# A minibinder for a CRAL-TRIO domain-containing protein

Target, a CRAL-TRIO domain-containing protein from Pentapetalae: MENGRQPEEPADRKSDDDREEEEKLGAMRAFVESRDPSSKAVDDLVLRRFLRARNLEIETGGGLFLRYLKWRRDFVPNGRVVESEIPNEIEQDKVFIQGFDKKARPIAVAFGARHFPGKQPDEFKRLIVYLFDKLSARTPAGQEKFAVIADLQGWGYSNIDLRGYLGIFSILQDYYPERLGRLFMIHVPRLFFSVWKIIYPFIDKKTRSKIIFVENKVLKSTLLEEIDEDQLPEIYGGRQPLVPMHHA

Starting binder, 70 residues: MDFYELLKEFFETFKKTGRSKEEFKEIITDLLEDLEEELDDDDEDFLEQMEDFEEHGLFFDPDAFFDFFE

This is the structural model for those sequences.
Amino acid sequence: MENGRQPEEPADRKSDDDREEEEKLGAMRAFVESRDPSSKAVDDLVLRRFLRARNLEIETGGGLFLRYLKWRRDFVPNGRVVESEIPNEIEQDKVFIQGFDKKARPIAVAFGARHFPGKQPDEFKRLIVYLFDKLSARTPAGQEKFAVIADLQGWGYSNIDLRGYLGIFSILQDYYPERLGRLFMIHVPRLFFSVWKIIYPFIDKKTRSKIIFVENKVLKSTLLEEIDEDQLPEIYGGRQPLVPMHHA
Amino acid sequence: MDFYELLKEFFETFKKTGRSKEEFKEIITDLLEDLEEELDDDDEDFLEQMEDFEEHGLFFDPDAFFDFFE
């Protein structure tokens, strides 16, 4: 029985949206390649993230991408950050990468009480780039986002690093657009909210929408909504051992 | 940790937001309350600087506070 009288299919609208995005992606590629020839080597998936970060506006998305290329050459001249560039940050044992959430996003755990304002702020920025690059490389086909659990157990005034926190969000927003899928803030002490009030205006709306502050009494149940038990770190009641990020 | 260095970082960061001096006063007031709950006798130098700042009344007058850090 042939049943061709269905209402208008949602797929037709999706197909038109996909076609529009593909056309804009092609225009963006022309825009960036004419301004920086090294753009020719860059995967369309990368360009698409920058285009999406600017609501498919070619000039602003392309401008963001060109700034990213220049920054990458200047800050990461060898194409990646290696452990020998961040020895003090690795020694602090504050970041772990293991498991995947229910959307197949790789999960990092960061312990805020192990971080202190340092004399070498560029090494900390390199740690953040190292982390984001490792997380990005772990994303499976069909997923480009990662998830982070920021654990503030034991965090106090000696851990406050406003420049460091602003640096994290600046790097994320300018150079890793569309990469954050979720940030869980857990074990958050009252003092931290004074810091949050100061840095919040520097966090864009898209990034803010990914951030969840989790109360202790519903911690495990909240995390289990997005992370299966075998992927949830053991310290949060799951079965996944923590793995230092440089071993991941 | 130096209390005045902490305040200076908060001030310089807040100044970039363009928000009102009244809002900054509210943020600093909350910060000081939370610090008083966290700090103990082992934080003597930090507490002394905080008490000195409060005694001078700088955080209750946003204009004086801004001038203090120029």

The site was mostly helical. Target residues Leu162, Val195, Ile198, Pro201 and Phe202 formed a hydrophobic patch, with Tyr157 and Leu191 offering further nonpolar surface and Arg163, Arg190 and Lys197 supplying positive charge. The binder met it mainly through helices 1 and 2. Below, residues numbered up to 70 are the binder's, and those above 100 are the target's.

All structures and binding effects were computed with a model, and none was measured. Each variant was made from, and compared with, the best design up to that point, called the working design.

## Around target Ile198 and Tyr157

The first edit was R19I, in the loop after binder helix 1, where Arg19 had hydrogen-bonded to the backbone of Lys197 and rested against Pro201. Predicted binding was stronger, and this became the working design. Ile19 kept the Pro201 contact without the hydrogen bond. Nearby, Phe24 reached Ile198 and helix 2 gained contacts with Ser194, while Thr13 and Phe14 lost some packing. A nonpolar side chain probably suited this spot better than a positive charge close to Lys197.

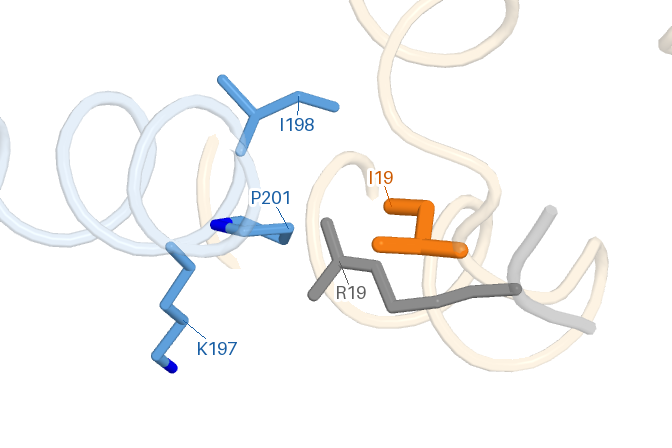
R19I beside target Lys197, Ile198 and Pro201, with the old side chain in gray, the new one in orange and target residues in blue. Throughout, dashed lines are the polar contacts of just the one model drawn; the discussion ignores those that don't recur across predictions.

T17I, L35I and L39F came together. Loop residue Thr17 had touched Pro201, Leu35 in helix 2 had lain against Tyr157 and Leu191, and Leu39 just beyond it had met Tyr157. The variant was expected to be a much weaker binder and was dropped. The model could not place it reliably, so no contacts were available to show which edit was responsible.

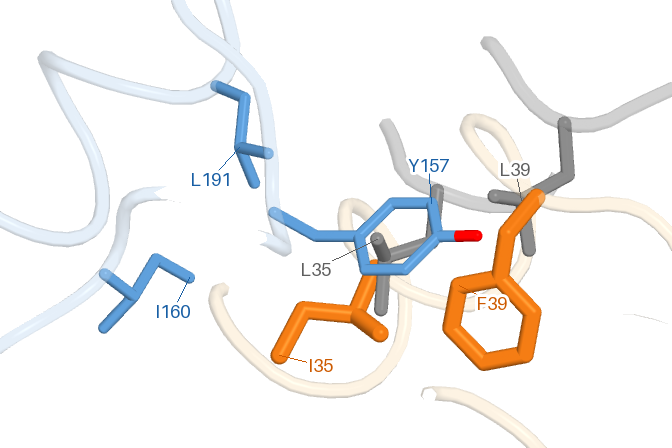
L35I and L39F near target Tyr157, Ile160 and Leu191.

Another variant combined L6F, I27P and L35A. Leu6 in helix 1 had touched Ile160, Ile27 in helix 2 had covered Ser194, Lys197 and Ile198, and Leu35 had met Tyr157 and Leu191. This set was predicted to be very harmful and was discarded. Again no dependable binding position emerged. Proline may have disrupted helix 2, and alanine offers little packing surface, but the effects could not be separated.

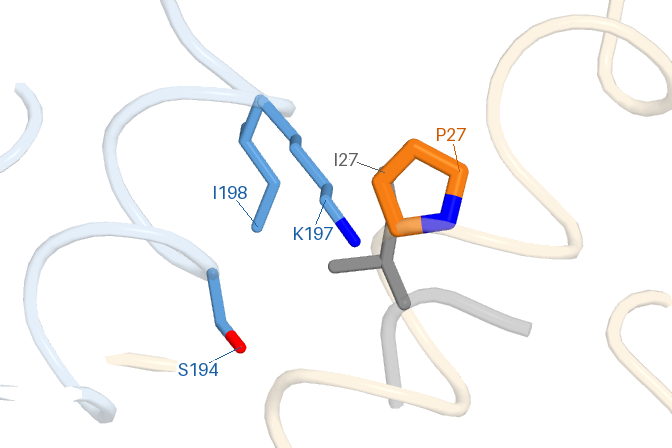
I27P with target Ser194, Lys197 and Ile198.

F24K replaced the helix 2 phenylalanine that lay against Ile198. The modelled interface deteriorated sharply, so Phe24 stayed. Lys24 made no lasting contact with the target, and Phe10 and Thr17 lost some packing, although Thr13, Phe14 and Asp34 gained contacts. A charged side chain was probably a poor cover for the hydrophobic Ile198.

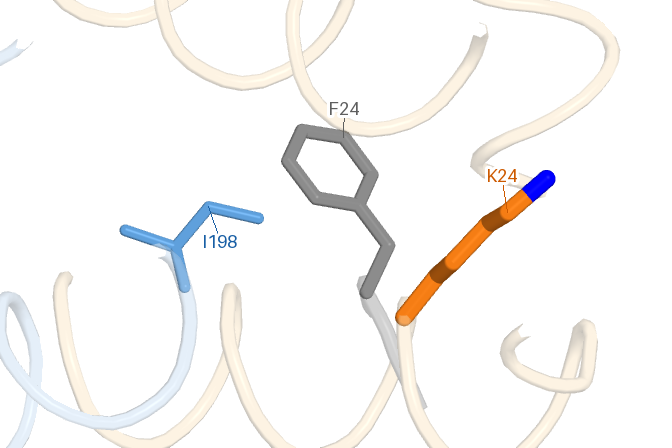
F24K next to target Ile198.

## The end of binder helix 2

L32V, E38D and G57Y were tested as a group. Glu38, at the end of helix 2, had only grazed Gly156, Tyr157 and Leu191, while Leu32 and Gly57 had no steady hold on the target. The variant was expected to be a stronger binder, and all three edits were carried forward. Asp38 hydrogen-bonded to the Tyr157 backbone and touched Leu191, whereas Val32 and Tyr57 stayed off the interface. The new bond may have helped, but so might changes within the binder, such as replacing a flexible glycine in helix 3.

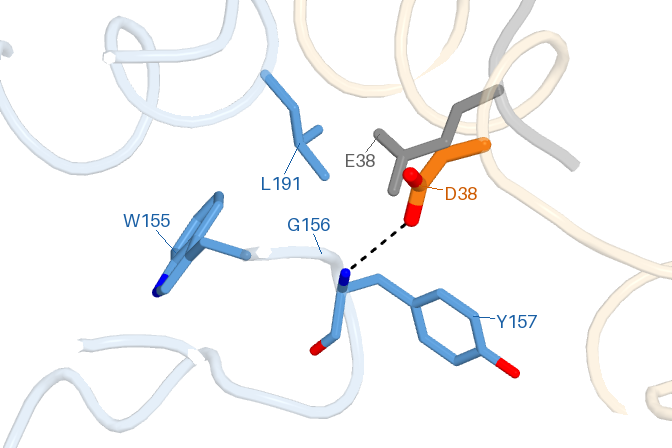
E38D among target Trp155, Gly156, Tyr157 and Leu191.

Next came L35I, L39I and D67N. Both leucines had rested on Tyr157, with Leu35 also reaching Leu191, and Asp67 in helix 4 had not engaged the target. The modelled interface improved, making this the working design. The isoleucines kept the same partners and Asn67 found none, so the contacts did not explain the gain. L35I was evidently acceptable here, which suggested that its earlier failure involved T17I or L39F, or the different background.

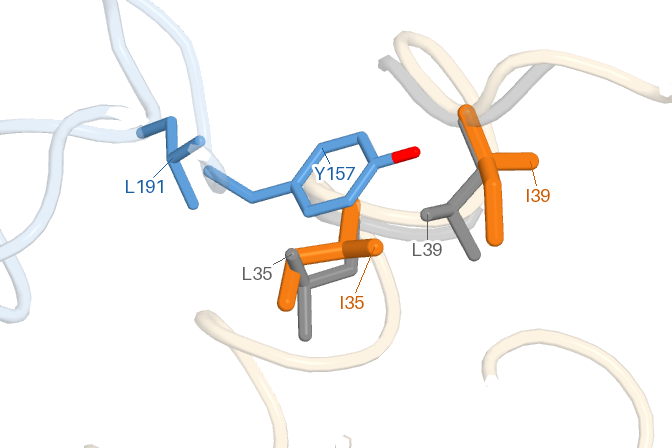
L35I and L39I against target Tyr157 and Leu191.

## Binder helix 1 and the surrounding surface

E12D in helix 1 was combined with E26K and T29K in helix 2, all at positions without steady target contacts. Predicted binding was about the same, and the edits were not kept. The new side chains also stayed clear of the target, which probably explained why the added positive charge mattered so little.

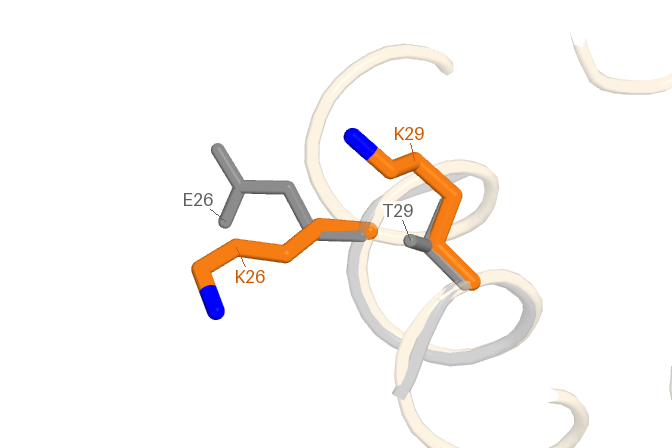
E26K and T29K, with no target residue close enough to be drawn.

T13V, I19L and K25R followed. Thr13 had touched Ile198 and Phe202, Ile19 had by now settled on both Ile198 and Pro201, and Lys25 had no target partner. The set was predicted to be harmless but no help, and the working design stood. Val13 additionally reached Leu162 and Leu166, Leu19 only brushed Lys197 and Ile198, and Arg25 remained uninvolved. Either these changes offset each other or none mattered much.

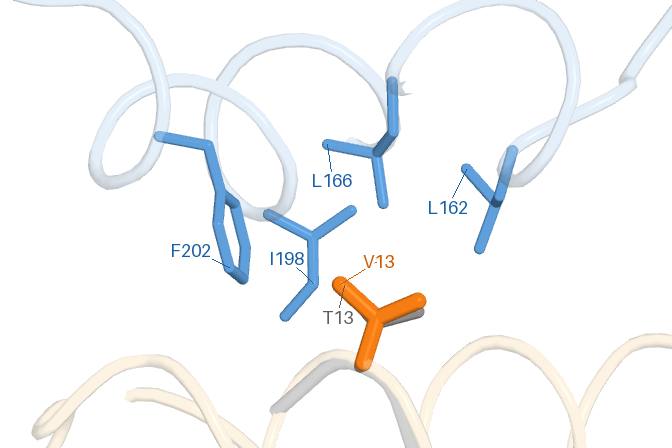
T13V with target Leu162, Leu166, Ile198 and Phe202.

T13V was then paired with K16E and H56N. Thr13 had met Ile198 and Phe202, Lys16 had leaned on Phe202, and His56 in helix 3 had been off the interface. Expected affinity hardly moved, so the variant was set aside. Val13 again broadened its packing, Glu16 kept Phe202 while forming a salt bridge with Arg163, and Asn56 gained no partner. Salt bridges exposed to water often contribute little, which may have been the case here.

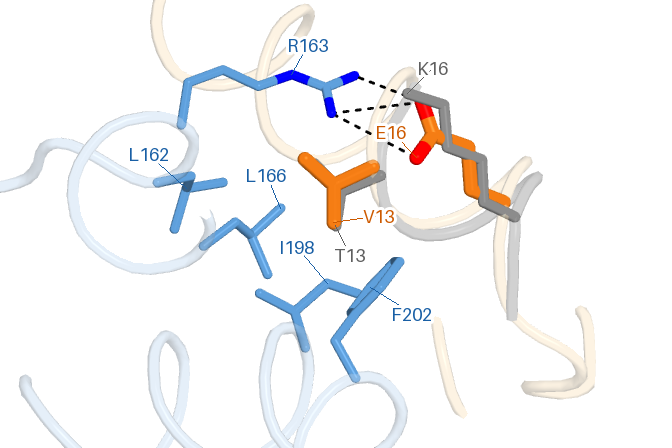
T13V and K16E facing target Leu162, Arg163, Leu166, Ile198 and Phe202.

## Along binder helices 1 and 2

D38M changed an aspartate that, in the current working design, made only faint contact with Tyr157. It was expected to reduce affinity greatly and was rejected. Met38 lay against Arg190 and Leu191, and the whole binder shifted. Its N-terminal residues moved onto Tyr157, while Phe10 lost Val195 and Thr13 lost Ile198. The methionine may have favored a placement that sacrificed packing on the hydrophobic patch.

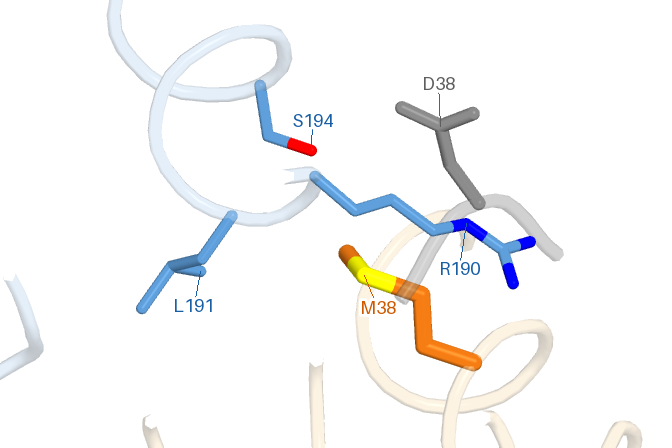
D38M near target Arg190, Leu191 and Ser194, with the old binder laid onto the new pose.

T17A, L31I and D34W were made together. Thr17 had touched Pro201 and Phe202. In helix 2, Leu31 had met Ser194 through packing and a backbone hydrogen bond, and Asp34 had touched Leu191 and formed a salt bridge with Arg190. Predicted binding was far weaker, and none of the edits was retained. The model found no trustworthy arrangement for the complex. Trading a small acid for bulky tryptophan was a plausible cause, though the other edits could have contributed.

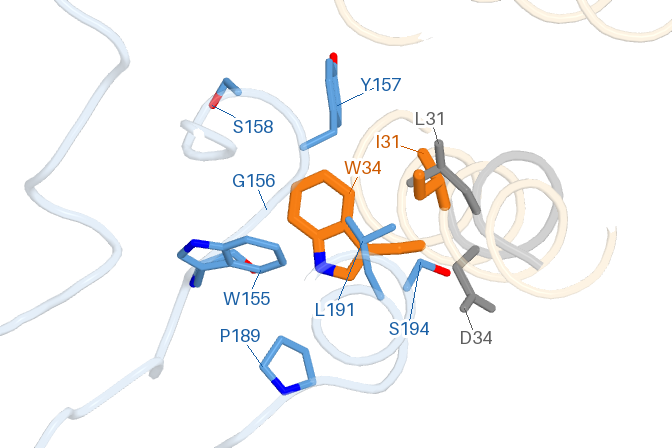
D34W and L31I near target Trp155 to Ser158, Pro189, Leu191 and Ser194, with the variant laid onto the earlier design's pose.

T13V was also tried alone, replacing the threonine that touched Ile198 and Phe202. The modelled interface was neither clearly better nor worse, and Thr13 remained. Valine once more added Leu162 and Leu166 as partners. The two side chains have nearly the same shape, so the extra contacts may have represented little real change in fit.

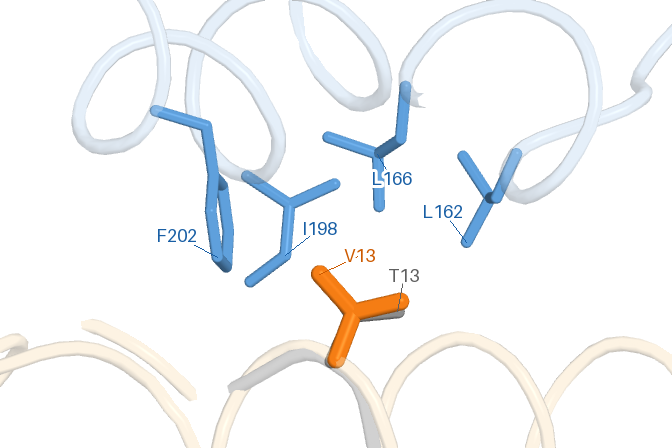
T13V alone among target Leu162, Leu166, Ile198 and Phe202.

E12D, on its own, shortened a helix 1 glutamate with no regular target contact. It was predicted to be harmless, with no gain to carry forward. Asp12 kept the charge and likewise touched nothing on the target, so there was probably little for the edit to affect.

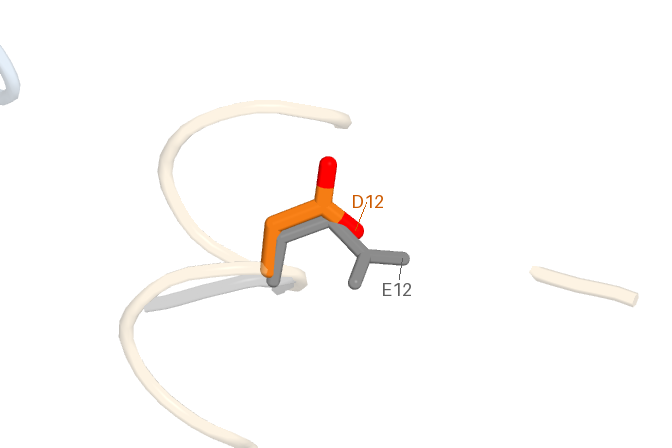
E12D, with no target residue within drawing range.

One variant carried E9D, D38E and F46M. Glu9 had formed a salt bridge with Arg163, Asp38 had brushed Tyr157, and Phe46 in helix 3 had rested on that tyrosine. Predicted binding was essentially unchanged, as was the working design. Asp9 preserved the salt bridge, Met46 still met Tyr157, and Glu38 touched Tyr157 and hydrogen-bonded to its backbone. Each replacement seemed able to do its predecessor's job, which cast doubt on E38D as the source of the earlier gain.

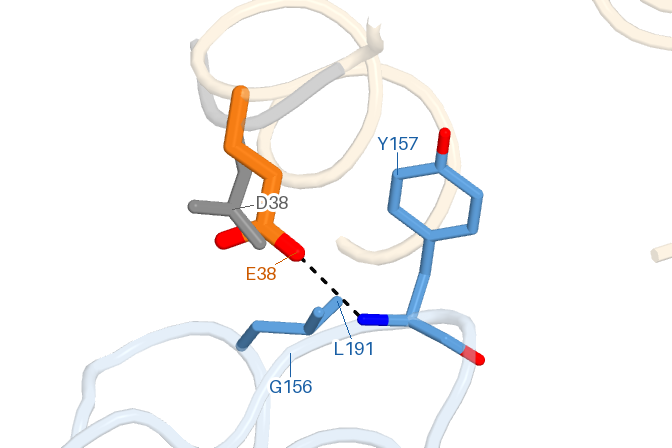
D38E beside target Gly156, Tyr157 and Leu191.

## The face bearing target Arg190, Ser194 and Lys197

D34H, E37M and D38E altered three acids in helix 2. Asp34 and Glu37 had both formed salt bridges with Arg190, Asp34 had also touched Leu191, and Asp38 had grazed Tyr157. A much weaker binder was expected, and the variant was dropped. His34 met Leu191 and Ser194, Glu38 touched Leu191, and Met37 left the interface, while Ile27 lost its hold on Ser194. Since D38E had just been tolerated, the loss of both acidic partners of Arg190 was the likelier cause.

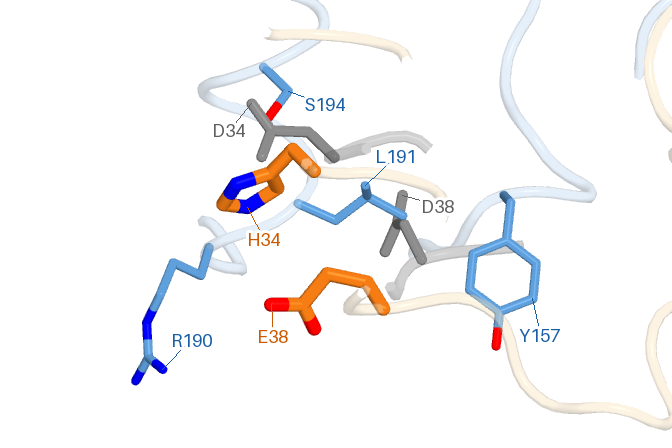
D34H and D38E near target Tyr157, Arg190, Leu191 and Ser194, with the old binder laid onto the new pose.

I27D replaced an isoleucine that lay against Ser194 and Lys197 and hydrogen-bonded to Ser194 through its backbone. The edit was predicted to be very harmful, so Ile27 was kept. Asp27 formed a salt bridge with Lys197 and touched Ile198, but Ile19 lost Ile198 and Pro201, and Phe24 lost Ile198. A charge beside this hydrophobic cluster probably cost more than the salt bridge returned.

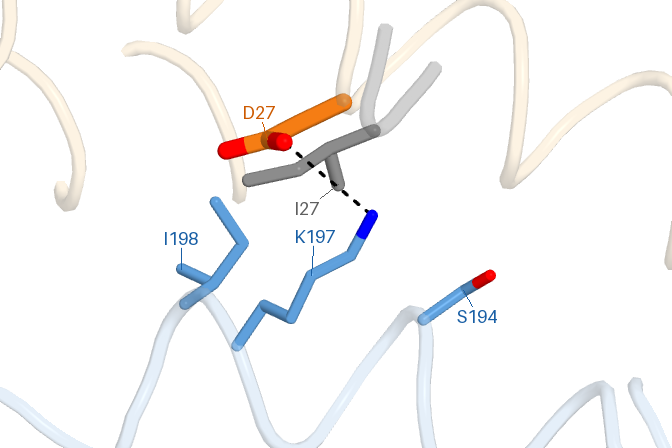
I27D facing target Ser194, Lys197 and Ile198.

E37Q removed the charge from one of the acids paired with Arg190. Expected affinity stayed about level, and the edit was not adopted. Gln37 had no persistent target contact, so this salt bridge appeared dispensable while Asp34 remained. That pointed to position 34, or the combined loss of charge, to explain the D34H, E37M and D38E result.

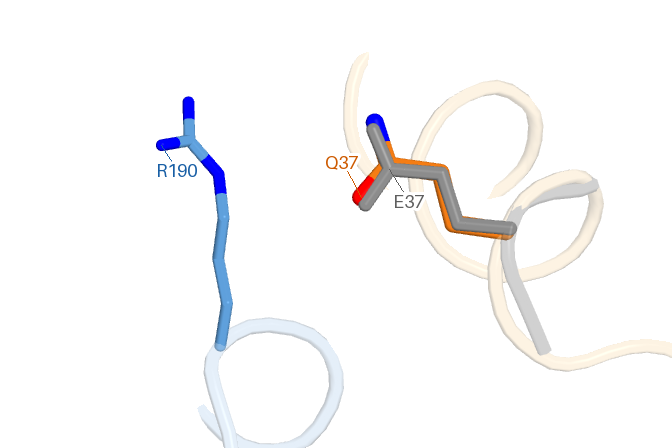
E37Q next to target Arg190.

F24M, D30Q and D40I were applied together. Phe24 had rested on Ile198, Asp30 in helix 2 had formed a salt bridge with Lys197, and loop residue Asp40 had skimmed Tyr157. The modelled interface deteriorated greatly, and the variant was discarded. Met24 and Ile40 held no steady contacts, Gln30 only brushed Arg190 and Ser194, and Ile19 again lost Ile198 and Pro201. The result echoed F24K, although the lost salt bridge or D40I could also have been responsible.

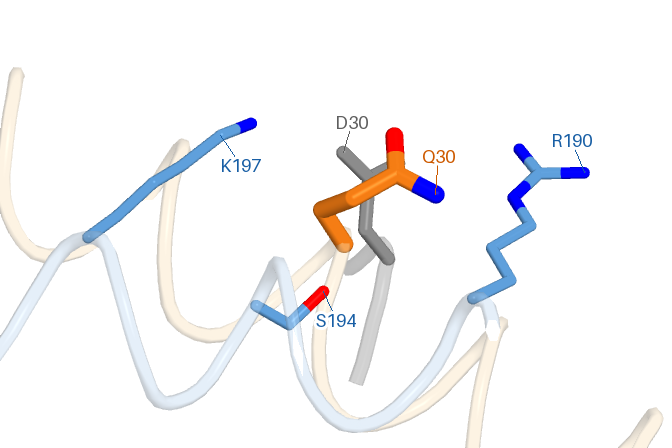
D30Q with target Arg190, Ser194 and Lys197.

## What the target wants from a binder

The best design carried R19I, L32V, L35I, E38D, L39I, G57Y and D67N. It was expected to be a much stronger binder than the starting sequence, and its interface was modelled with confidence.

Final binder: MDFYELLKEFFETFKKTGISKEEFKEIITDLVEDIEEDIDDDDEDFLEQMEDFEEHYLFFDPDAFFNFFE

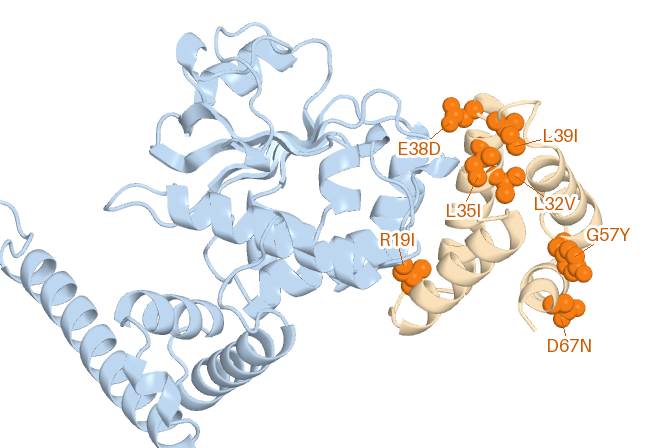
The final complex, with the target in pale blue, the binder in pale orange and side chains that differ from the start as orange spheres.

The predictions favored nonpolar cover for the target's Ile198 patch and its surroundings, supplied by binder Phe10, Ile19, Phe24 and Ile27. Single edits supported isoleucine over arginine at 19 and argued against lysine at 24 or aspartate at 27. Position 13 accepted threonine or valine. At the other end, aliphatic side chains at 35 and 39, with phenylalanine or methionine at 46, suited target Tyr157 and neighboring Leu191.

Acids at binder positions 9, 30 and 34 complemented target Arg163, Lys197 and Arg190, though none was tested alone. Glu37 could lose its charge, and position 38 accepted either acid but not methionine. Overall, the predictions favored preserving the hydrophobic packing and an acidic partner for Arg190, while avoiding charges within the nonpolar cluster and, less certainly, proline in helix 2 or a bulky residue at 34.